Redesigning a minibinder against a bacterial HIT domain protein

The target is a bacterial protein containing a HIT (histidine triad) domain. The site lies near its amino terminus, where a short helix and neighboring loops present a largely nonpolar surface edged with polar side chains.

Target sequence: MDNCIFCKIVNKEIPGKIIYEDDICLAFLDLSQTTDGHTLLIPKKHFKNVLETENATLSHMIIVAKDLANKIVKKTGAKGCHILTNANEAAGQTVPHFHIHIIPRFNESDSISINFTDRSKETDLDEIAHKILS

Starting binder, 85 residues: QRRFPKNPRERQRIIRIIATYAASIFEFYKDDLKKPAEALAALFDSFGFEAEDGLYVLRDFYKERGEDRYAEAVEEVIEYRRRQQ

Here is the predicted structure of the unmutated complex.
């Protein structure tokens, strides 16, 4: 897609701090640096999000993400990381080009917080499973 | 369509993003005018804007925030583009 900012980074029209590149994908530092080492891994071909990405590309990229995350965690001194991707606006996707975030974590005082509400008493697992499996 | 949004909140959000990437472009391509000019044009195009109008908005944004170094860098790109016409 010609107007996609990530496609322009792949094409070197807009610069990025690239830390990995192969024939299929490219990784560059996110400008926000939510934590030091926050990295975006993107396919060179344009896919909207993980749900629309070709299997061969996904298979390659998850292995690259694992290898990059290990290196980043080690080199930054992080204690762990998130490897995550957001699909569609409801999940917070803002750039419609598939990207995997690698976000190093150092401690509970990091600049990132994830909150999950426990709704187990309000739900029926059998009903939910049936909807998915039908 | 190459217009900045009329909604003030949305316009400010977009120009802040552009300014962040633009600052990175200037730091990446120190002592060059052609590469920053091309990268900024590509950046504005990513948001659907023409560089001609976008550069003036970006310059004014940097001036308002006291980032005179980047405002001057944008001015140099504006002058560079004029000489290329």
């Amino acid at each position: 897609m010609d107007n996609c900012i990530f496609c322009k980074i792949v094409n070197k029209e807009i610069p990025g701090k690239i830390i990995y590149e192969d024939d299929i994908c490219l990784a560059f530092l996110d400008l926000s640096q939510t934590t030091d080492g926050h990295t975006l891994l993107i396919p060179k071909k344009h896919f909207k999000n993980v749900l629309e990405t070709e299997n061969a590309t996904l298979s390659h990229m998850i292995i690259v993400a694992k290898d990059l995350a290990n290196k980043i965690v080690k080199k930054t001194g992080a204690k762990g990381c998130h490897i995550l991707t957001n699909a569609n606006e409801a999940a917070g996707q803002t750039v419609p080009h598939f990207h995997i975030h690698i976000i190093p974590r150092f401690n509970e005082s990091d600049s990132i917080s994830i909150n999950f509400t426990d709704r187990s008493k309000e739900t029926d697992l059998d009903e939910i499973a049936h909807k998915i499996l039908s | 369509q190459r217009r900045f949004p009329k909604n003030p909140r949305e316009r400010q959000r977009i120009i802040r993003i552009i300014a962040t990437y633009a600052a990175s472009i200037f730091e990446f391509y120190k002592d060059d005018l052609k590469k920053p000019a091309e990268a900024l044009a590509a950046l504005f195009d990513s948001f659907g804007f023409e560089a001609e109008d976008g550069l003036y908005v970006l310059r004014d944004f940097y001036k308002e925030r006291g980032e005179d170094r980047y405002a001057e860098a944008v001015e140099e790109v504006i002058e560079y583009r004029r000489r290329q016409q």

In the starting design, the binder's first helix brings Thr20, Tyr21 and Ser24 against target Leu31, with Tyr21 also touching target Ile5. Binder Ile25, Phe28 and Tyr29 gather around target Pro15. From the binder's second helix, Ala42, Leu43 and Ser46 cover target Ile14 and Ile5, while Asp45 forms a salt bridge with target Lys8.

All structures are computed, and each edit's effect is judged from a score for the modelled interface, not from measurement. Edits always refer to the binder, and each variant is made from and compared with the incumbent, the best design so far.

The first variant combines T20I and Y29F and is inferior by the score. Binder Thr20 rests against target Leu31, whereas Ile20 only grazes it, despite being more hydrophobic. Phe29 keeps the contact that Tyr29 makes with target Pro15. The weakened contact at position 20 is a possible cause, but the missing tyrosine hydroxyl may also matter.

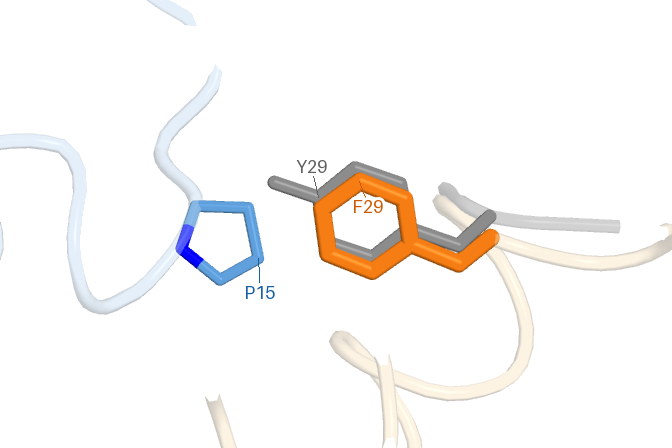
Y29F beside target Pro15, with the old side chain in gray, the new one in orange and target residues in blue. The close-ups each come from a single predicted structure, whose polar contacts are dashed; the discussion ignores those that don't recur across predictions.

A42G gives a large predicted loss. Binder Ala42 sits against target Ile14, and with glycine there the model cannot place the binder reliably. Glycine removes a methyl group from a nonpolar contact and also tends to destabilize helices, so either effect could be responsible.

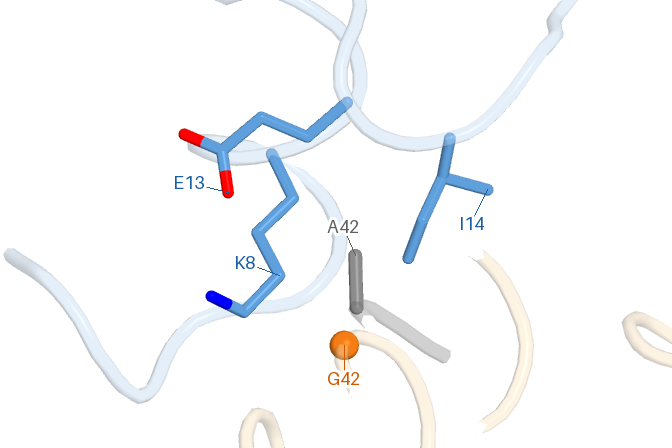
A42G with target Lys8, Glu13 and Ile14.

With T20K and Y21W, predicted binding is improved. Binder Lys20 still touches target Leu31, as the long hydrocarbon portion of a lysine allows. Trp21 keeps the tyrosine's contacts with target Ile5 and Leu31 and extends to Ile9. The broader indole ring plausibly covers this hydrophobic patch more fully, although the two edits cannot be credited separately. Both are carried forward.

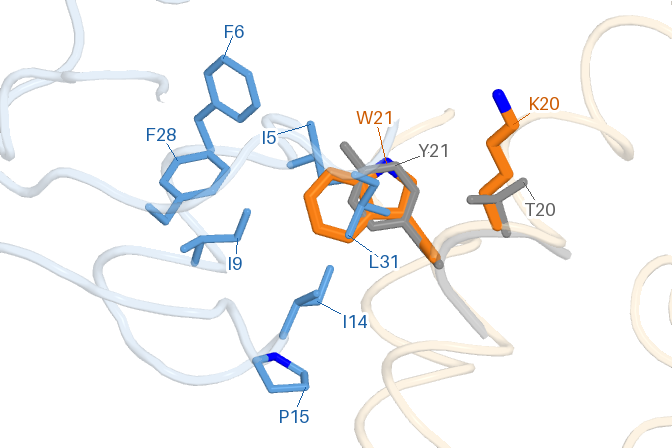
Y21W and T20K near target Ile5, Ile9 and Leu31.

S24Y is superior by the score. Binder Ser24 reaches only target Leu31, while Tyr24 also lies against Gly16 and hydrogen-bonds to the backbone of target Lys17 and Leu29. Nearby, binder Trp21 trades target Ile9 and Leu31 for target Phe28, and binder Phe47 meets target Ile5. The ring appears to fill space that serine leaves empty, and this variant becomes the incumbent.

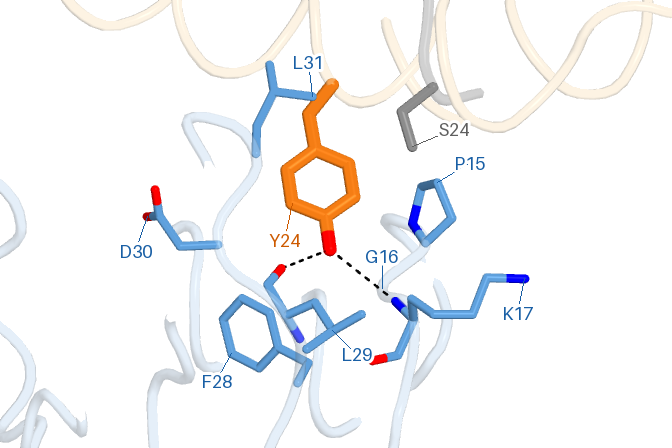
S24Y among target Gly16, Lys17, Leu29 and Leu31.

Pairing I25L with F28Y reduces predicted binding. In the incumbent, binder Ile25 touches target Ile14 and Pro15, and binder Phe28 spans target Pro15, Gly16 and Lys17. Each replacement retains only Pro15, and binder Tyr24 loses its hydrogen bond to target Leu29. Binder Lys20 gains a hydrogen bond to target Ser32, but that seems not to offset the thinner coverage of the proline loop.

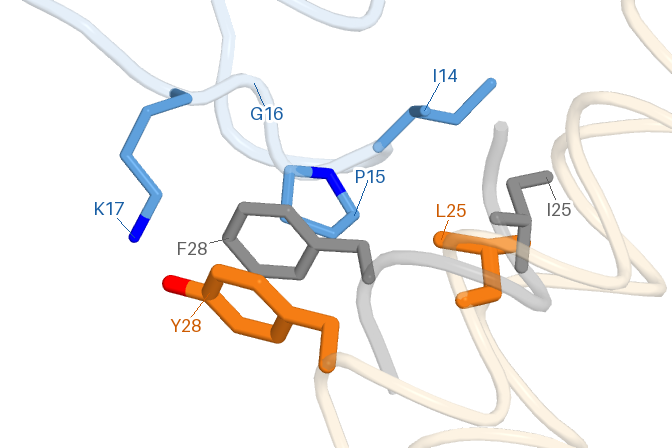
F28Y and I25L along target Ile14, Pro15, Gly16 and Lys17.

W21M is far inferior by the score. Binder Trp21 lies against target Ile5, Phe6 and Phe28, whereas Met21 keeps Ile5 and picks up Leu31, leaving both aromatic residues. Binder Ile25 also loses target Ile14. Hydrophobicity alone seems insufficient here, probably because a slender, flexible chain cannot replace a broad, rigid ring.

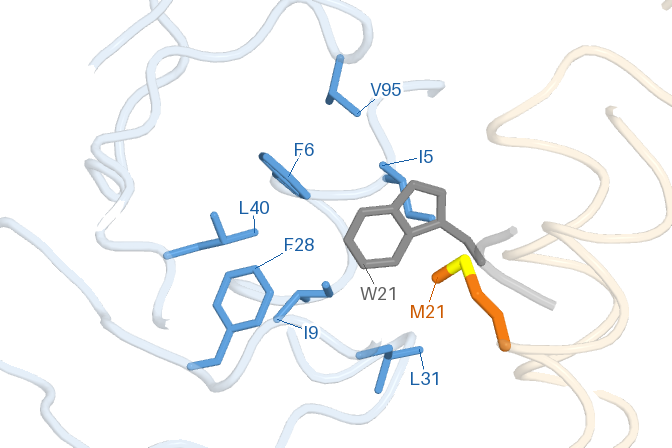
W21M near target Ile5, Phe6, Phe28 and Leu31.

A large predicted loss follows F28G with S46V. Binder Gly28 only brushes target Pro15, giving up the phenylalanine's coverage of Pro15 through Lys17. Val46 keeps the serine's contacts with target Cys4, Ile5 and Lys8 and adds Asn3. Losing the ring is the more obvious cost, but a branched residue at position 46 could contribute too.

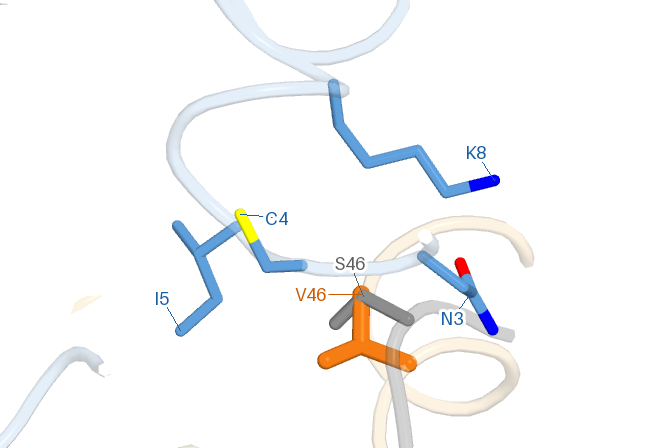
S46V beside target Asn3, Cys4, Ile5 and Lys8.

The next variant carries W21L and F28Y, and its predicted binding is greatly reduced. The model finds no dependable arrangement of the complex, so the new side chains have no contacts to interpret. Leucine offers much less surface than tryptophan to target Ile5, Phe6 and Phe28, which agrees with the methionine result. However, F28Y has already appeared in an inferior variant and may share responsibility.

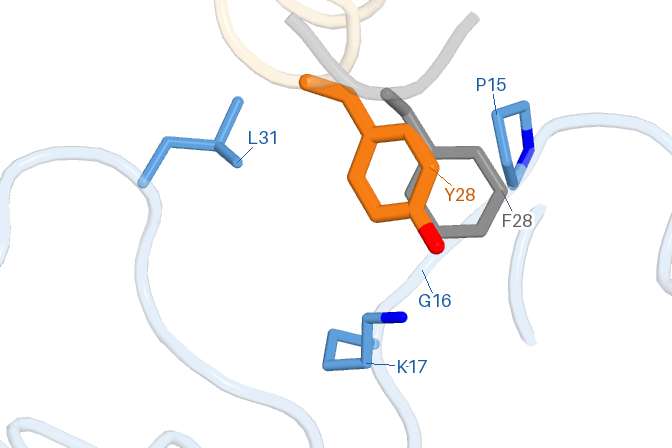
F28Y with target Pro15, Gly16, Lys17 and Leu31.

A42G together with D45E scores far below the incumbent. Binder Ala42 now contacts target Lys8 and Glu13, whereas Gly42 makes only glancing contact with Lys8 and Ile14. Glu45 preserves the salt bridge to Lys8 but loses the aspartate's close packing there and its hydrogen bonds to target Asn3. Since A42G alone was costly earlier, this result says little about glutamate itself.

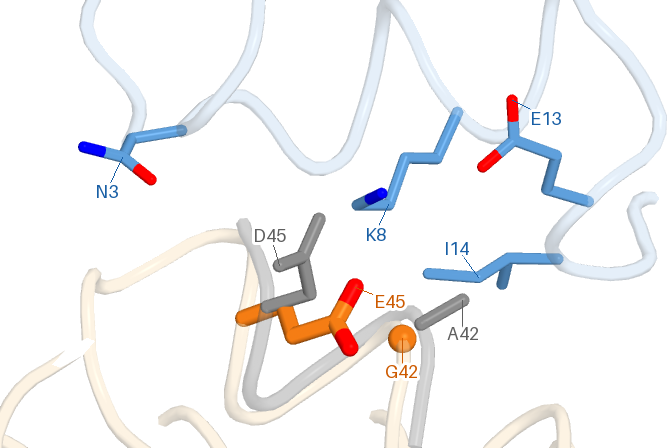
D45E and A42G facing target Asn3, Lys8, Glu13 and Ile14.

R16E with Y24F brings a predicted gain. Neither arginine nor glutamate at binder position 16 touches the target consistently. Phe24 gives up the tyrosine's backbone hydrogen bonds, keeps target Gly16 and Leu31, and adds Pro15. Binder Lys20 also gains target Leu31 and a hydrogen bond to Ser32, while Trp21 exchanges target Phe6 for Ile9.

The hydroxyl therefore seems dispensable, perhaps because a plain ring settles more easily beside the proline. The charge reversal could also help indirectly. Both edits enter the incumbent.

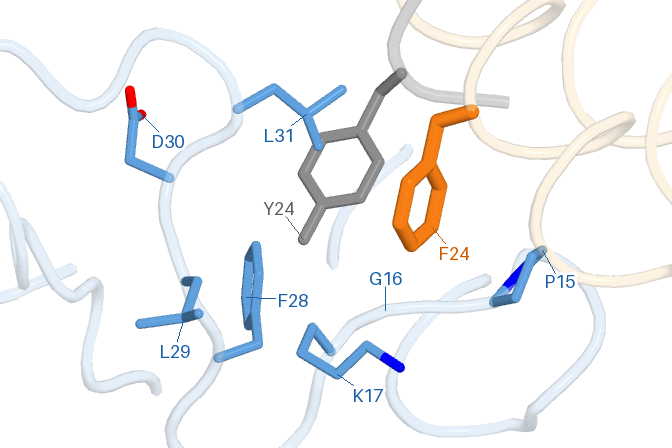
Y24F among target Pro15, Gly16, Lys17, Leu29 and Leu31.

Combining F24Y with K34D gives a variant that is inferior by the score. Binder Tyr24 recovers the hydrogen bonds to the backbone of target Lys17 and Leu29 but loses Pro15. Binder position 34 has no lasting contact with the target in either form. This supports a preference for phenylalanine, though again a charge change accompanies the comparison. Extra hydrogen bonds need not be a net benefit, since polar groups must shed water to form them.

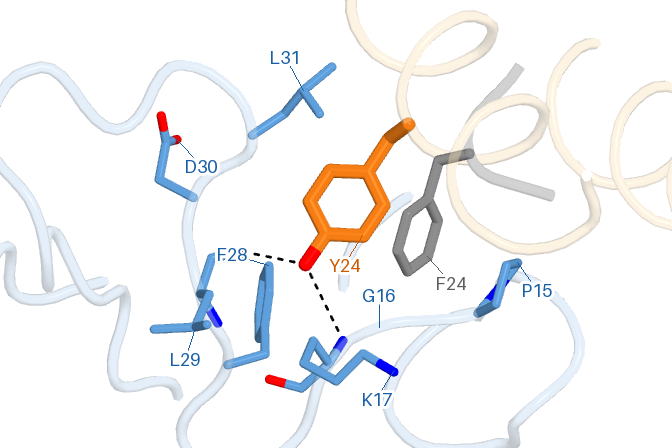
F24Y beside target Pro15, Gly16, Lys17 and Leu29.

For F24Y with F47A, the predicted loss is large. Binder Tyr24 again makes its backbone hydrogen bonds and loses target Pro15, this time also touching target Phe28 and Asp30. Binder Lys20 leaves target Leu31 and Ser32 for a salt bridge with Asp30. Binder Phe47 only skims target Ile5, and Ala47 loses even that. So slight a contact hardly explains the size of the loss, and Phe47 may instead support the binder's own fold.

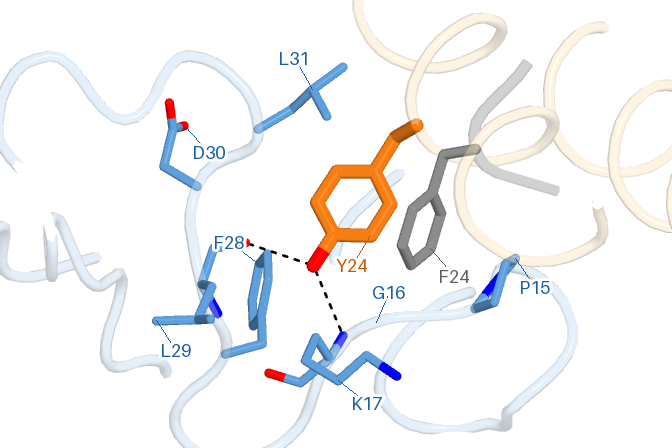
F24Y with target Gly16, Phe28, Asp30 and Leu31.

W21D and S46Y together greatly reduce predicted binding, leaving the binder's placement uncertain. In the incumbent, Trp21 covers target Ile5, Ile9, Ile14 and Leu31, and Ser46 sits against target Ile5 and Lys8. Aspartate would put a charge into a hydrophobic patch, while tyrosine would demand much more room than serine. Either could disrupt the interface.

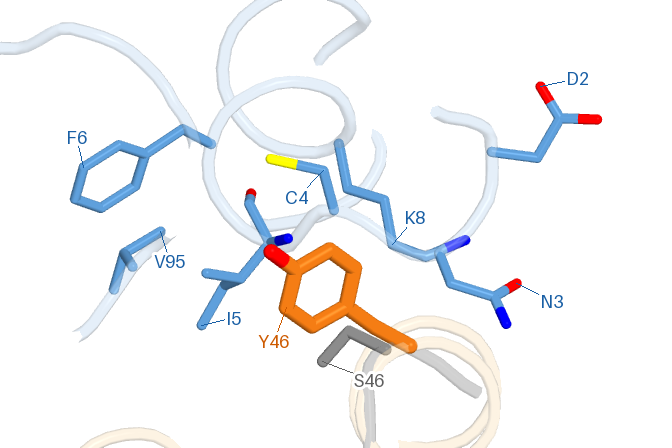
S46Y, with the variant laid onto the earlier design's pose, near target Cys4, Ile5 and Lys8.

S46Q on its own is far inferior by the score. The contacts of binder Ser46 with target Ile5 and Lys8 give way to a complex the model cannot resolve with confidence. The likely inference is that the binder's second helix approaches the target too closely here to accommodate a long polar side chain.

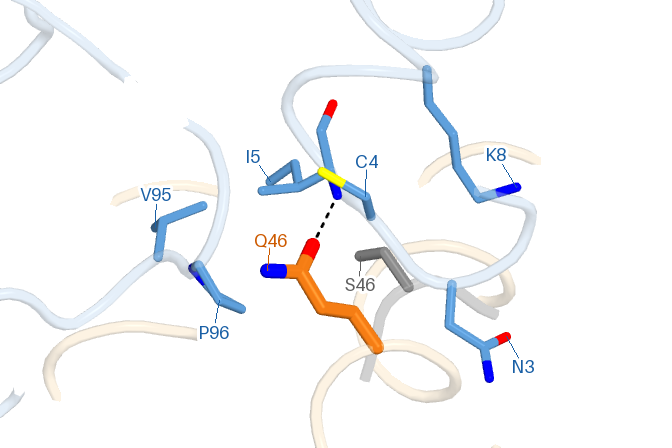
S46Q beside target Asn3, Cys4, Ile5 and Lys8.

E75Q leaves predicted binding essentially unchanged. Position 75 lies in the binder's fourth helix, and neither residue engages the target. Removing this charge appears to matter little, and the incumbent stays.

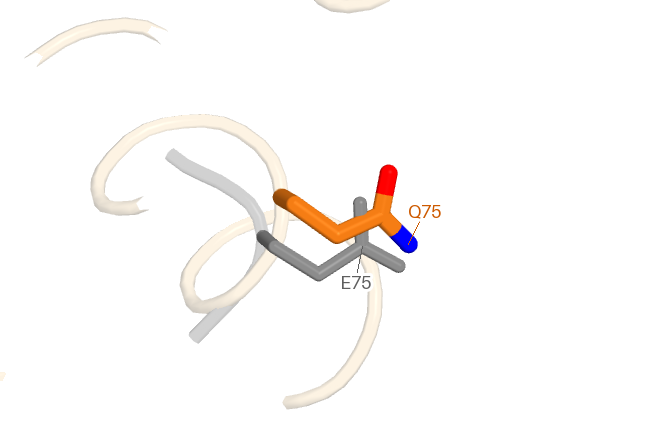
E75Q, with no target residue close enough to be drawn.

The pair F24Y and Y29T produces a large predicted loss, with no reliable placement of the binder. In the incumbent, binder Phe24 and Tyr29 both touch target Pro15. Tyr24 has tended to forgo that contact, and threonine at position 29 may be too short to maintain the other. Earlier Tyr24 variants still dock, which casts suspicion on Y29T or on the combination.

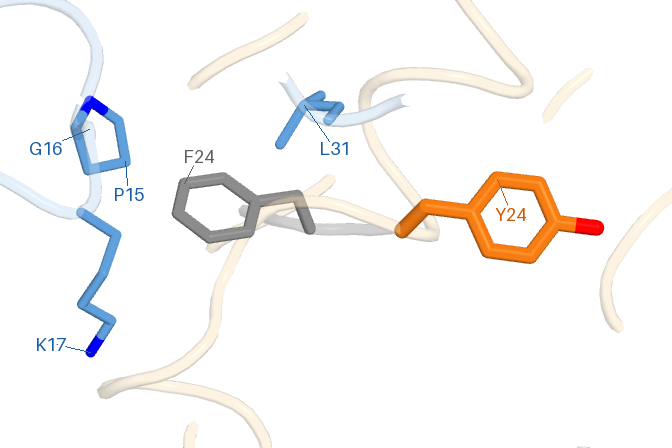
F24Y, with the variant laid onto the earlier design's pose, near target Pro15, Gly16, Lys17 and Leu31.

With K20Y and D45L, the score falls far below the incumbent's. Binder Tyr20 hydrogen-bonds to target Asp30 and the backbone of Ser32 but lacks the lysine's contact with Leu31. Leu45 cannot form the salt bridge and only grazes target Lys8 and Asn3. Binder Trp21 also loses target Ile9, Ile14 and Leu31 while gaining Phe6. The lost charge pair and the altered tryptophan packing are both plausible causes.

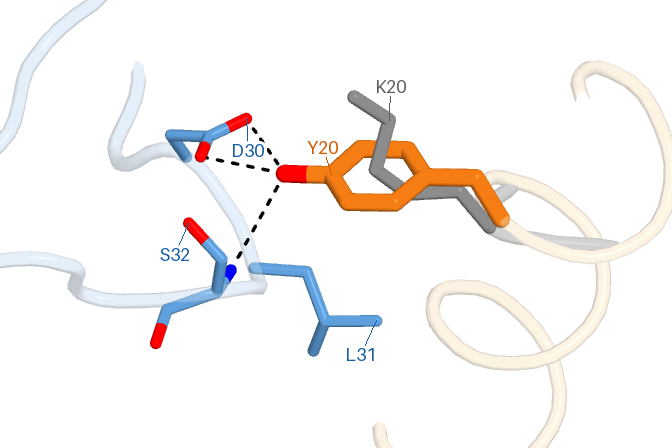
K20Y, with the old binder laid onto the new pose, beside target Asp30, Leu31 and Ser32.

S46A scores about the same as the incumbent and is not carried forward. Binder Ala46 touches target Ile5 and Lys8 just as serine does. Set beside the glutamine result, this suggests that small size matters here and the hydroxyl does not.

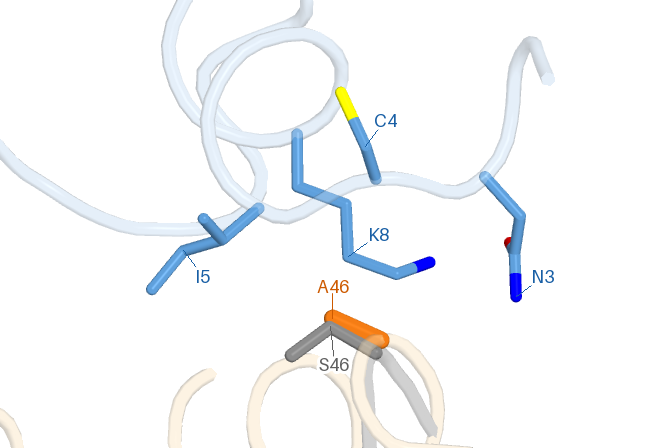
S46A next to target Asn3, Cys4, Ile5 and Lys8.

The best design overall is the incumbent formed by R16E with Y24F. It differs from the start by R16E, T20K, Y21W and S24F, its predicted binding is greatly improved, and its interface is modelled with confidence.

Final binder: QRRFPKNPRERQRIIEIIAKWAAFIFEFYKDDLKKPAEALAALFDSFGFEAEDGLYVLRDFYKERGEDRYAEAVEEVIEYRRRQQ

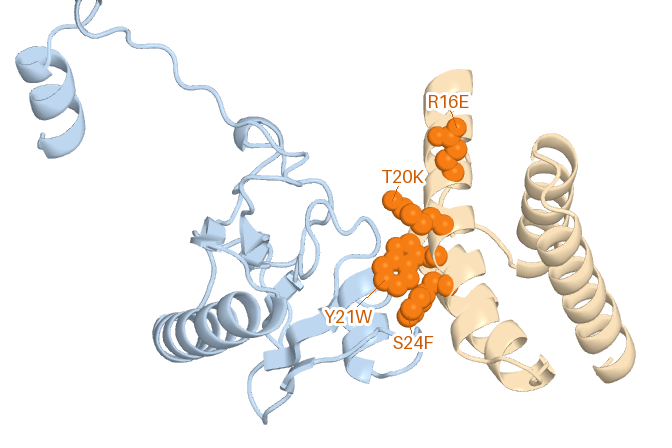
The whole final complex, with the target in pale blue, the binder in pale orange and the side chains that differ from the start as orange spheres.

For this target, the predictions favor broad aromatic side chains on the binder's first helix. Tryptophan at position 21 covers target Ile5, Ile9, Ile14 and Leu31. A ring at position 24 lies over target Gly16 and Leu31, with phenylalanine, which also reaches Pro15, tentatively preferred to tyrosine. Binder Ile25, Phe28 and Tyr29 complete the enclosure of that proline, and Lys20 combines nonpolar contact to target Leu31 with a hydrogen bond to Ser32, though these positions were changed only in pairs of edits.

On the binder's second helix, the predictions favor a close fit: alanine at 42 and leucine at 43 against target Ile14, serine or alanine at 46 against target Ile5 and Lys8, and probably aspartate at 45 to pair with Lys8. They argue most directly against shrinking Trp21, placing glycine at 42 or lengthening the side chain at 46. Less certainly, they discourage removing the rings at binder positions 28, 29 and 47, or giving up nonpolar coverage in exchange for hydrogen bonds.